# Shaping a helical minibinder against a RelE/ParE family toxin

How can a small protein cover a surface that is oily in some places and charged in others? This site on a type II toxin-antitoxin system RelE/ParE family toxin mixes exposed leucines, isoleucines and phenylalanines with acidic, basic and hydroxyl-bearing side chains. A binder has to bury the nonpolar patches without stranding the polar groups beside them.

The target sequence is: MASIIWTTLAKSDLKEIFKYIARDSLYYGESFVKKIQYETKKLKDFPKMGRIVPEFNDENLREIIFQNYRIIYKIRDEEVAILTIFHLARIIKFIK

The starting design, a 73-residue minibinder that meets the target with two helices, is: NRREREALLMLKEVLRRIVESNVRQFASLARAAAEAGEITPEEAERKIRRFTEGQKRFLEYMNRKIGEALAAN

All structures and changes in binding described here come from computer prediction, and none has been measured. Each trial is built on and compared with the current lead, which is the best design up to that point.

## The rim of the site and the target's E55–F56 loop

What does R50Y do in binder helix 2, where the arginine only grazes target K96?

Result: Predicted binding is essentially unchanged, and the starting design remains the current lead. The tyrosine finds no lasting partner, so this position probably contributes little with either side chain.

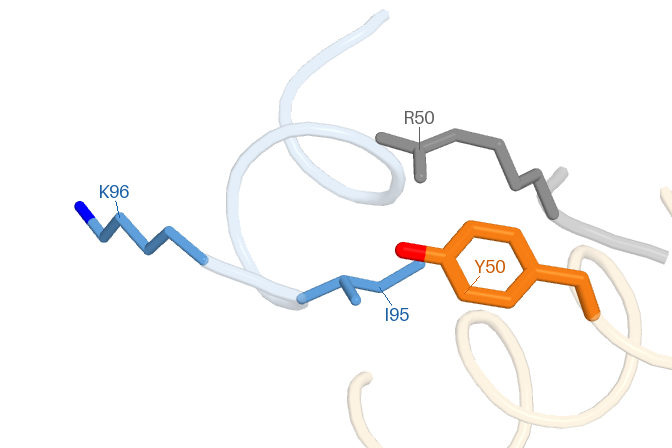
Binder replacement R50Y near target I95 and K96; in all close-ups the old side chain is gray, the new one orange and the target's residues blue. Dashes in these pictures mark polar contacts in a single prediction; the text counts only contacts that most of the models share.

What happens when R17Y and I66K are made together? Binder R17 lies against target E55 and F56, and binder I66 against target L9.

Result: The predicted effect is strongly negative, and the pair is dropped. The binder cannot be placed on the target with confidence, so there are no new contacts to interpret, and neither replacement can be singled out.

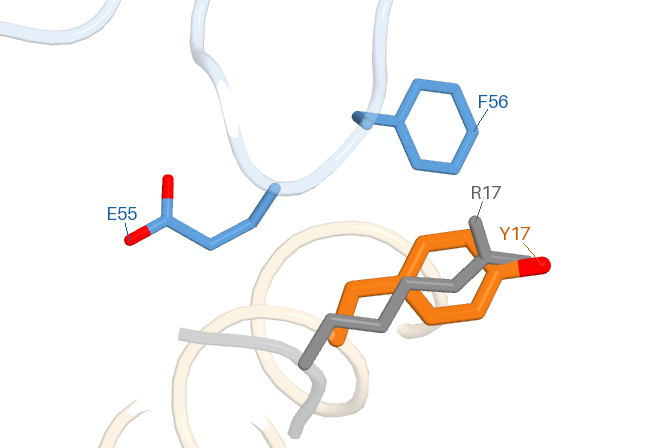
Binder R17Y with target E55 and F56.

How does the design respond to E4T? Near the start of helix 1, binder E4 rests on target T7 and hydrogen-bonds to both the side chain and the backbone of target T8.

Result: Predicted affinity decreases, so E4 stays. Threonine still touches target T7 but loses the hydrogen bonds. It is polar, yet probably too short to stand in for the glutamate's carboxylate.

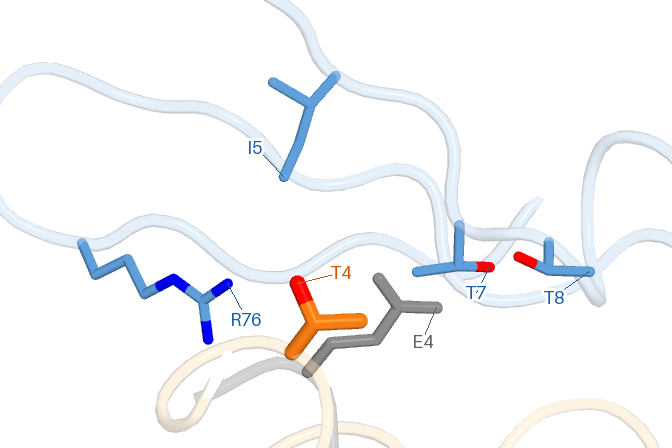
Binder E4T with target I5, T7, T8 and R76.

What about R17I alone, replacing the binder arginine that lies along target E55 and F56?

Result: Predicted binding is greatly reduced, and R17 is retained. Isoleucine touches the same target residues, so the contacts do not explain the drop. A long, positive side chain may suit the neighborhood of acidic E55 better than a branched hydrocarbon does.

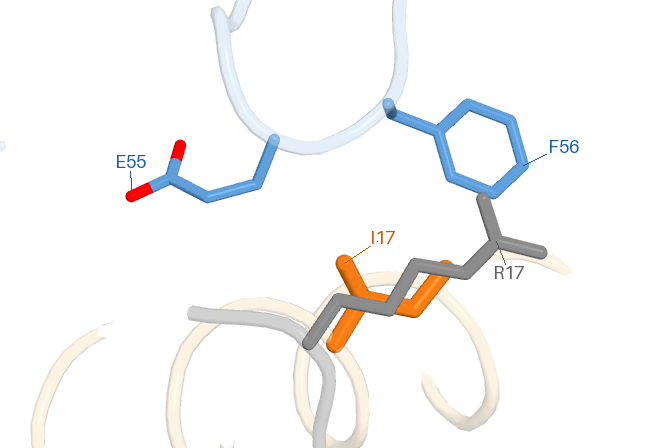
Binder R17I with target E55 and F56.

## The start of helix 1 and the middle of helix 2

What follows from A7D, at a binder alanine that just brushes target K74 and L83?

Result: The replacement is predicted to be advantageous, and this design becomes the current lead. D7 forms salt bridges with target K74 and R76 and packs against target L83. Elsewhere, binder Y61 gains contact with target F94. The likely reason for the gain is that a carboxylate now complements a basic patch that alanine left unpaired.

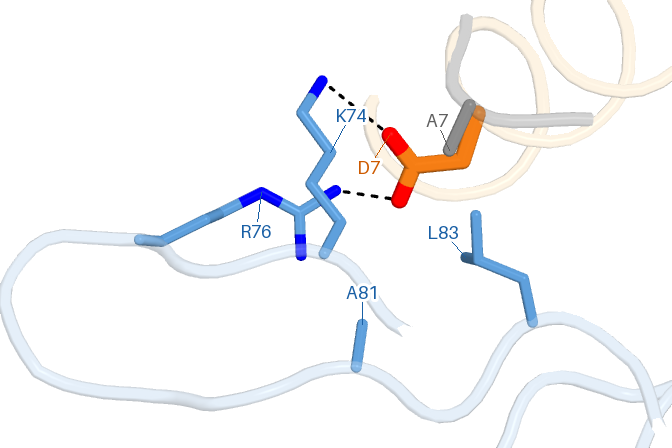
Binder A7D with target K74, R76, A81 and L83.

How do R3A and F51H fare together? Binder R3 sits against the like-charged target R76 while forming a salt bridge with target E79, and binder F51 lightly touches target I92.

Result: The pair is predicted to be tolerated but brings no gain, and it is not kept. A3 only skims target R76, and H51 skims target I91. Binder F58 loses target I91, and binder Y61 loses target F94. Relief from charge repulsion may offset the lost salt bridge and packing.

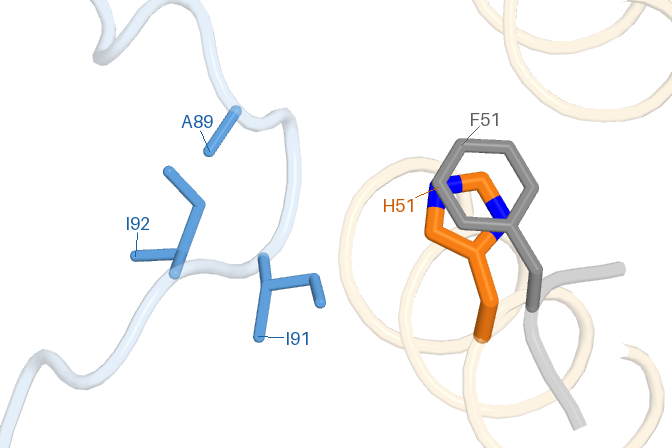
Binder F51H with target A89, I91 and I92.

What is the effect of E4A, which trims the binder side chain touching target T7 and T8 to a methyl group?

Result: The predicted effect is negative, and the current lead stands. Alanine makes no stable contact. Binder M62 gains packing on target L9 and binder K65 a hydrogen bond to target S12, while binder F58 and A69 lose target F94 and T8, respectively. As with threonine, the missing hydrogen bonds to T8 are the likely cost.

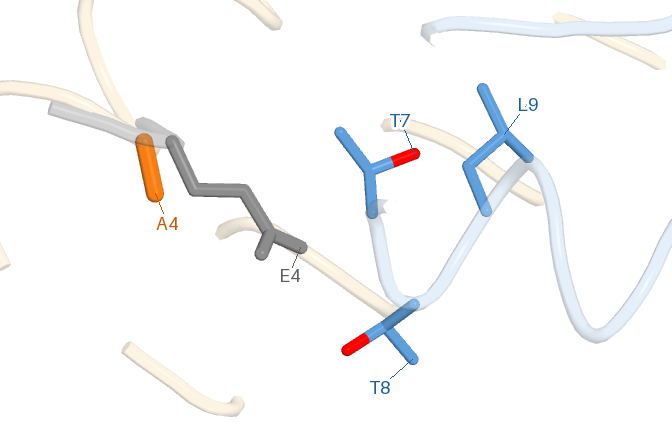
Binder E4A with target T7, T8 and L9.

What if E4L is combined with F58R? Binder E4 hydrogen-bonds to target T8, and binder F58 nestles among target F86, I91 and F94.

Result: Predicted affinity decreases, and both are discarded. The binder shifts on the target, leaving L4 scarcely in reach of target T7 and R58 scarcely in reach of target F86 and H87. Binder Y61 and A69 also lose packing. Either the loss of a hydrogen-bonding group or a charge placed in a nonpolar patch could be responsible.

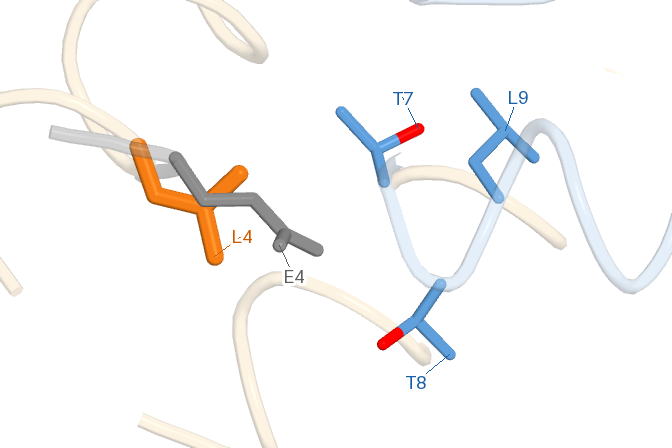
Binder E4L with target T7, T8 and L9.

## Around target F86, L9 and T8

How does the design take F58W with I66F? Both enlarge nonpolar binder residues, F58 against target F86, I91 and F94, and I66 against target L9.

Result: This combination is predicted to be damaging and is set aside. W58 keeps target F86 and I91 but loses F94, and F66 still lies on target L9. The extra bulk reaches no new partners and may fit less well, though the two effects cannot be separated.

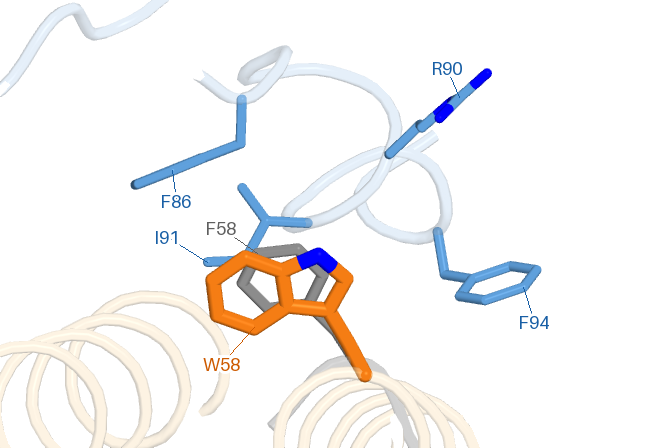
Binder F58W with target F86, R90, I91 and F94.

What does M62Y change, given that the binder methionine makes only glancing contact with target L9, D13 and T84?

Result: Predicted binding is about the same, so M62 stays for now. Tyrosine packs against target L9, D13 and F86, and hydrogen-bonds to D13 and the backbone of target I85. These added contacts would suggest a gain, but the cost of stripping water from the polar groups may cancel it.

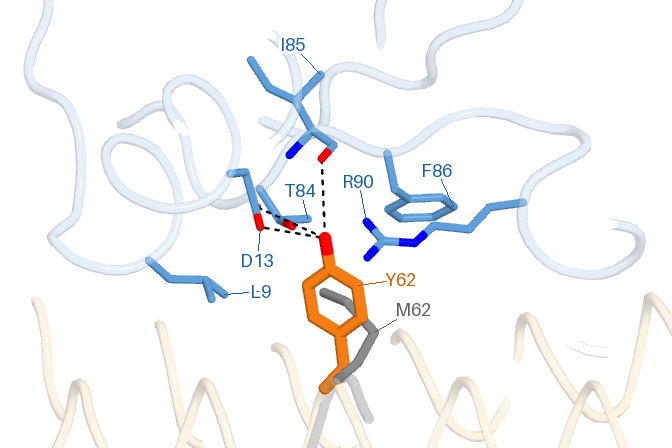
Binder M62Y with target L9, D13, T84, I85, F86 and R90.

What comes of D7T together with I18L? Binder D7 pairs with target K74 and R76 and touches L83, while binder I18 lies against target E55 and R70.

Result: Predicted affinity decreases sharply, and neither is carried forward. T7 of the binder keeps target L83 and hydrogen-bonds to target R76, but the salt bridges are gone. L18 holds target E55 and loses R70, and binder F58 and Y61 both leave target F94. Losing the charge plausibly matters, although the leucine may share the blame.

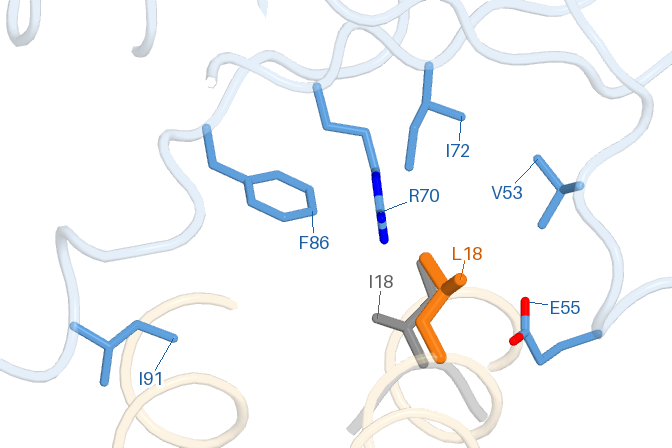
Binder I18L with target V53, E55, R70, I72, F86 and I91.

What does F58Y do, adding a hydroxyl to the binder ring that sits among target F86, I91 and F94?

Result: Predicted binding is reduced, and phenylalanine is kept. Tyrosine stays on target I91 and F94 but no longer packs against F86. The hydroxyl may move the ring away from that aromatic partner.

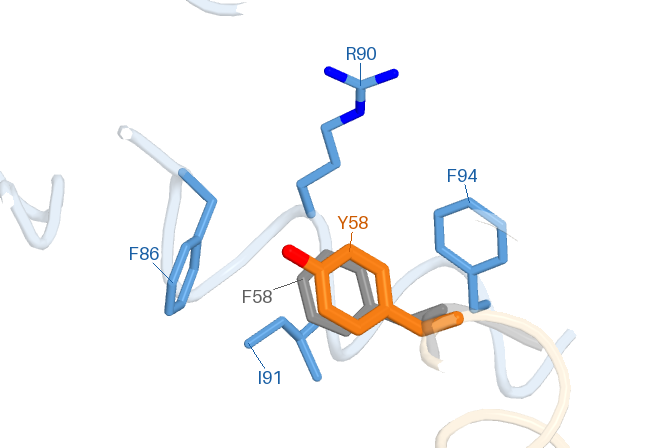
Binder F58Y with target F86, R90, I91 and F94.

And E4P, which puts proline where the binder glutamate touches target T7 and hydrogen-bonds to T8?

Result: The replacement is predicted to be severely damaging and is rejected. Proline has no persistent target contact, and binder A69 loses target T8. Besides removing the hydrogen bonds, its rigid ring may distort the start of helix 1, which could explain a larger penalty than for alanine or threonine.

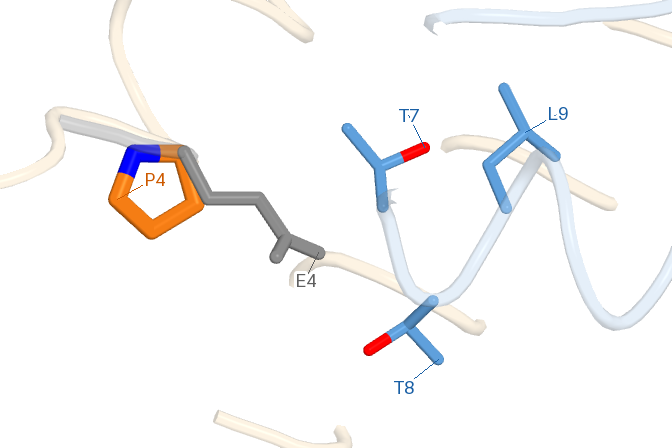
Binder E4P with target T7, T8 and L9.

## The target's helical face and its neighboring strands and loops

What happens with R3K and M62K together? Binder R3 lies against target R76 and pairs with E79, while binder M62 brushes target L9, D13 and T84.

Result: Predicted binding is improved, and this design takes over as the current lead. K3 remains next to target R76, without the E79 salt bridge. K62 forms a salt bridge with target D13 and a hydrogen bond to target T84. Binder N22 gains target A89, and binder Q25 and F26 gain target I91, while binder F58 loses I91 and F94 and binder Y61 loses F94. The charge pairing at D13 is a plausible cause, but neither replacement is tested alone.

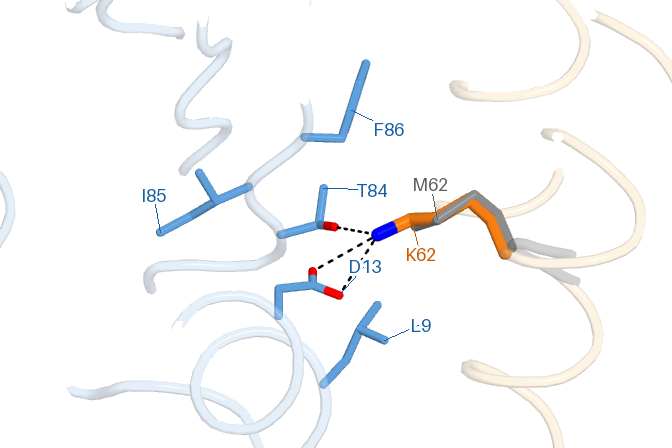
Binder M62K with target L9, D13, T84, I85 and F86.

How does F58V fare, now that binder F58 packs only against target F86?

Result: The predicted effect is strongly negative, so F58 remains. Valine still touches target F86, as binder I18 and K62 now do, and K62 adds a hydrogen bond to the target I85 backbone. However, binder N22, Q25 and F26 lose their packing on target A89 and I91. The larger ring may help hold the helices in the arrangement that reaches this loop.

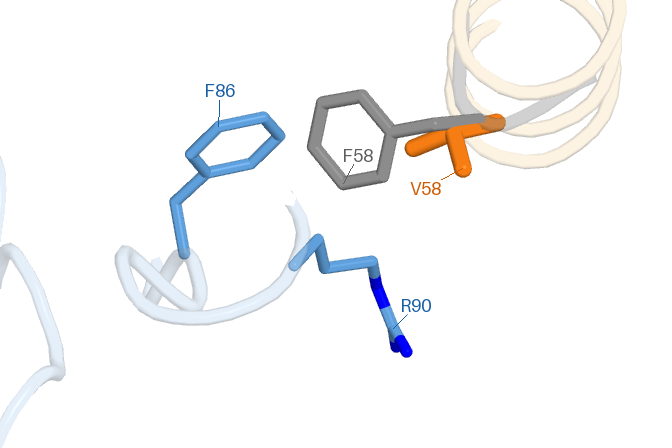
Binder F58V with target F86 and R90.

What do V14L and L29Q do as a pair? Binder V14 fits against target F56 and L61, and binder L29 is at the fringe of target I91 and I92.

Result: Predicted affinity decreases steeply, and the pair is not adopted. L14 keeps the valine's partners and adds target E55 and I72, whereas Q29 has no regular partner. Binder E4 and M10 gain packing, but binder N22 loses target I91 and binder F26 loses target I95. Leucine may crowd its niche, or glutamine may weaken the nonpolar edge; the contacts do not settle which.

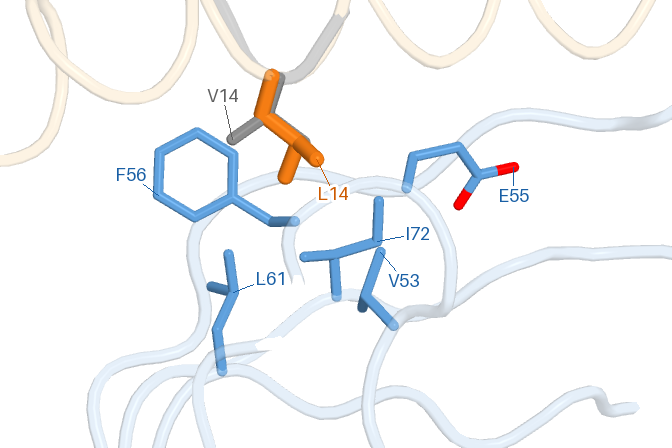
Binder V14L with target V53, E55, F56, L61 and I72.

What is the outcome of E4I with K65P? Binder E4 hydrogen-bonds to target T8, and binder K65 hydrogen-bonds to target S12 and forms a salt bridge with target E16.

Result: Predicted binding is reduced, and the current lead is unchanged. I4 makes no steady contact and P65 merely rests on target L9, while binder L8 and A69 lose target L9 and T8, respectively. Both replacements remove polar links, and proline may also bend helix 2, so either could contribute.

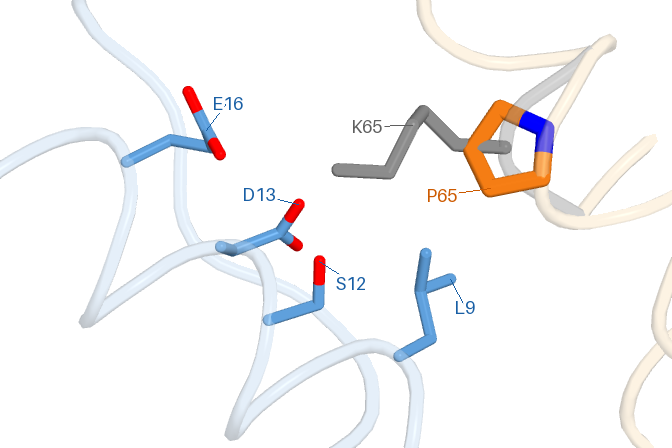
Binder K65P with target L9, S12, D13 and E16.

How do D7E and Y61Q behave together? Binder D7 pairs with target K74 and R76 and touches L83, and binder Y61 now hydrogen-bonds to target E16.

Result: The predicted effect is negative, and both are left out. E7 keeps the salt bridge to target R76, but only packs against K74 and loses L83. Q61 has no lasting partner. Binder K62 gains target F86 and binder K65 pairs with target D13, while binder F26 loses target I95. The longer acid may fit the basic patch less well, though the lost tyrosine could matter too.

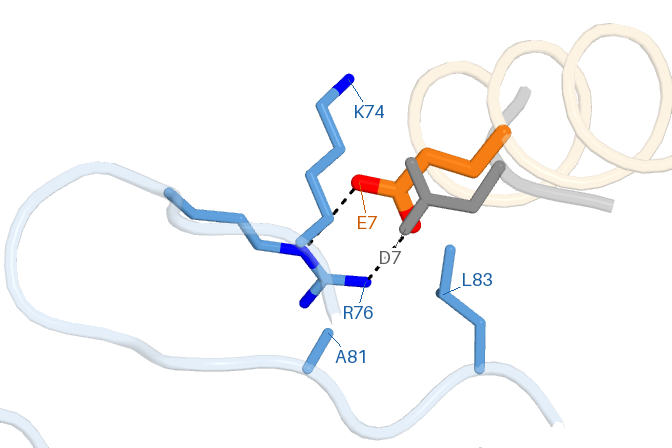
Binder D7E with target K74, R76, A81 and L83.

## The whole interface

The best design overall carries R3K, A7D and M62K. Its predicted binding is much better than that of the starting design, and its interface is modelled with confidence.

Its sequence is: NRKEREDLLMLKEVLRRIVESNVRQFASLARAAAEAGEITPEEAERKIRRFTEGQKRFLEYKNRKIGEALAAN

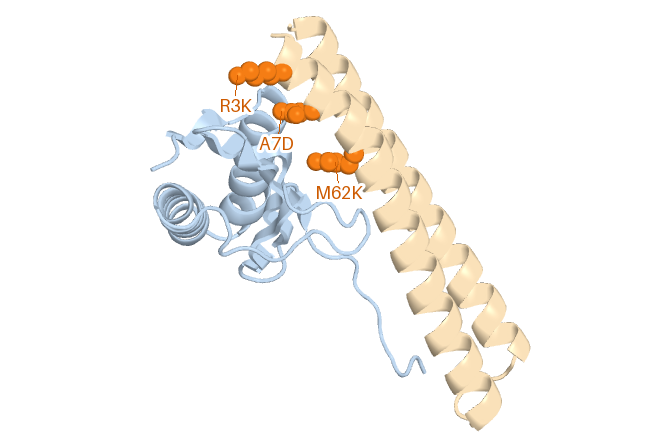
The final complex, with the target in pale blue, the binder in pale orange and the side chains that differ from the start as orange spheres.

What does this target want from a binder? The predictions favor a nonpolar center bordered by well-matched polar groups. In that center, binder M10 and V14 cover target F56, L11 covers target L83, L15 and F58 meet target F86, and L8, I66 and A69 surround target L9. Binder F26 and F51 extend the packing to target I91. At position 58, phenylalanine is preferred to both tyrosine and valine.

Around the center, the predictions favor acids early in helix 1: glutamate at binder position 4 to hydrogen-bond with target T8, and aspartate at position 7 to pair with target K74 and R76. They also favor arginine at position 17, beside target E55 and F56. Lysines at binder positions 62 and 65 complement target D13 and E16, although their support comes only from paired replacements. Positions 3, 50 and 51 appear more forgiving.

The predictions argue against short or nonpolar residues at position 4, proline most of all, and against giving up R17 or altering F58. Extra bulk and extra contacts do not by themselves improve predicted binding.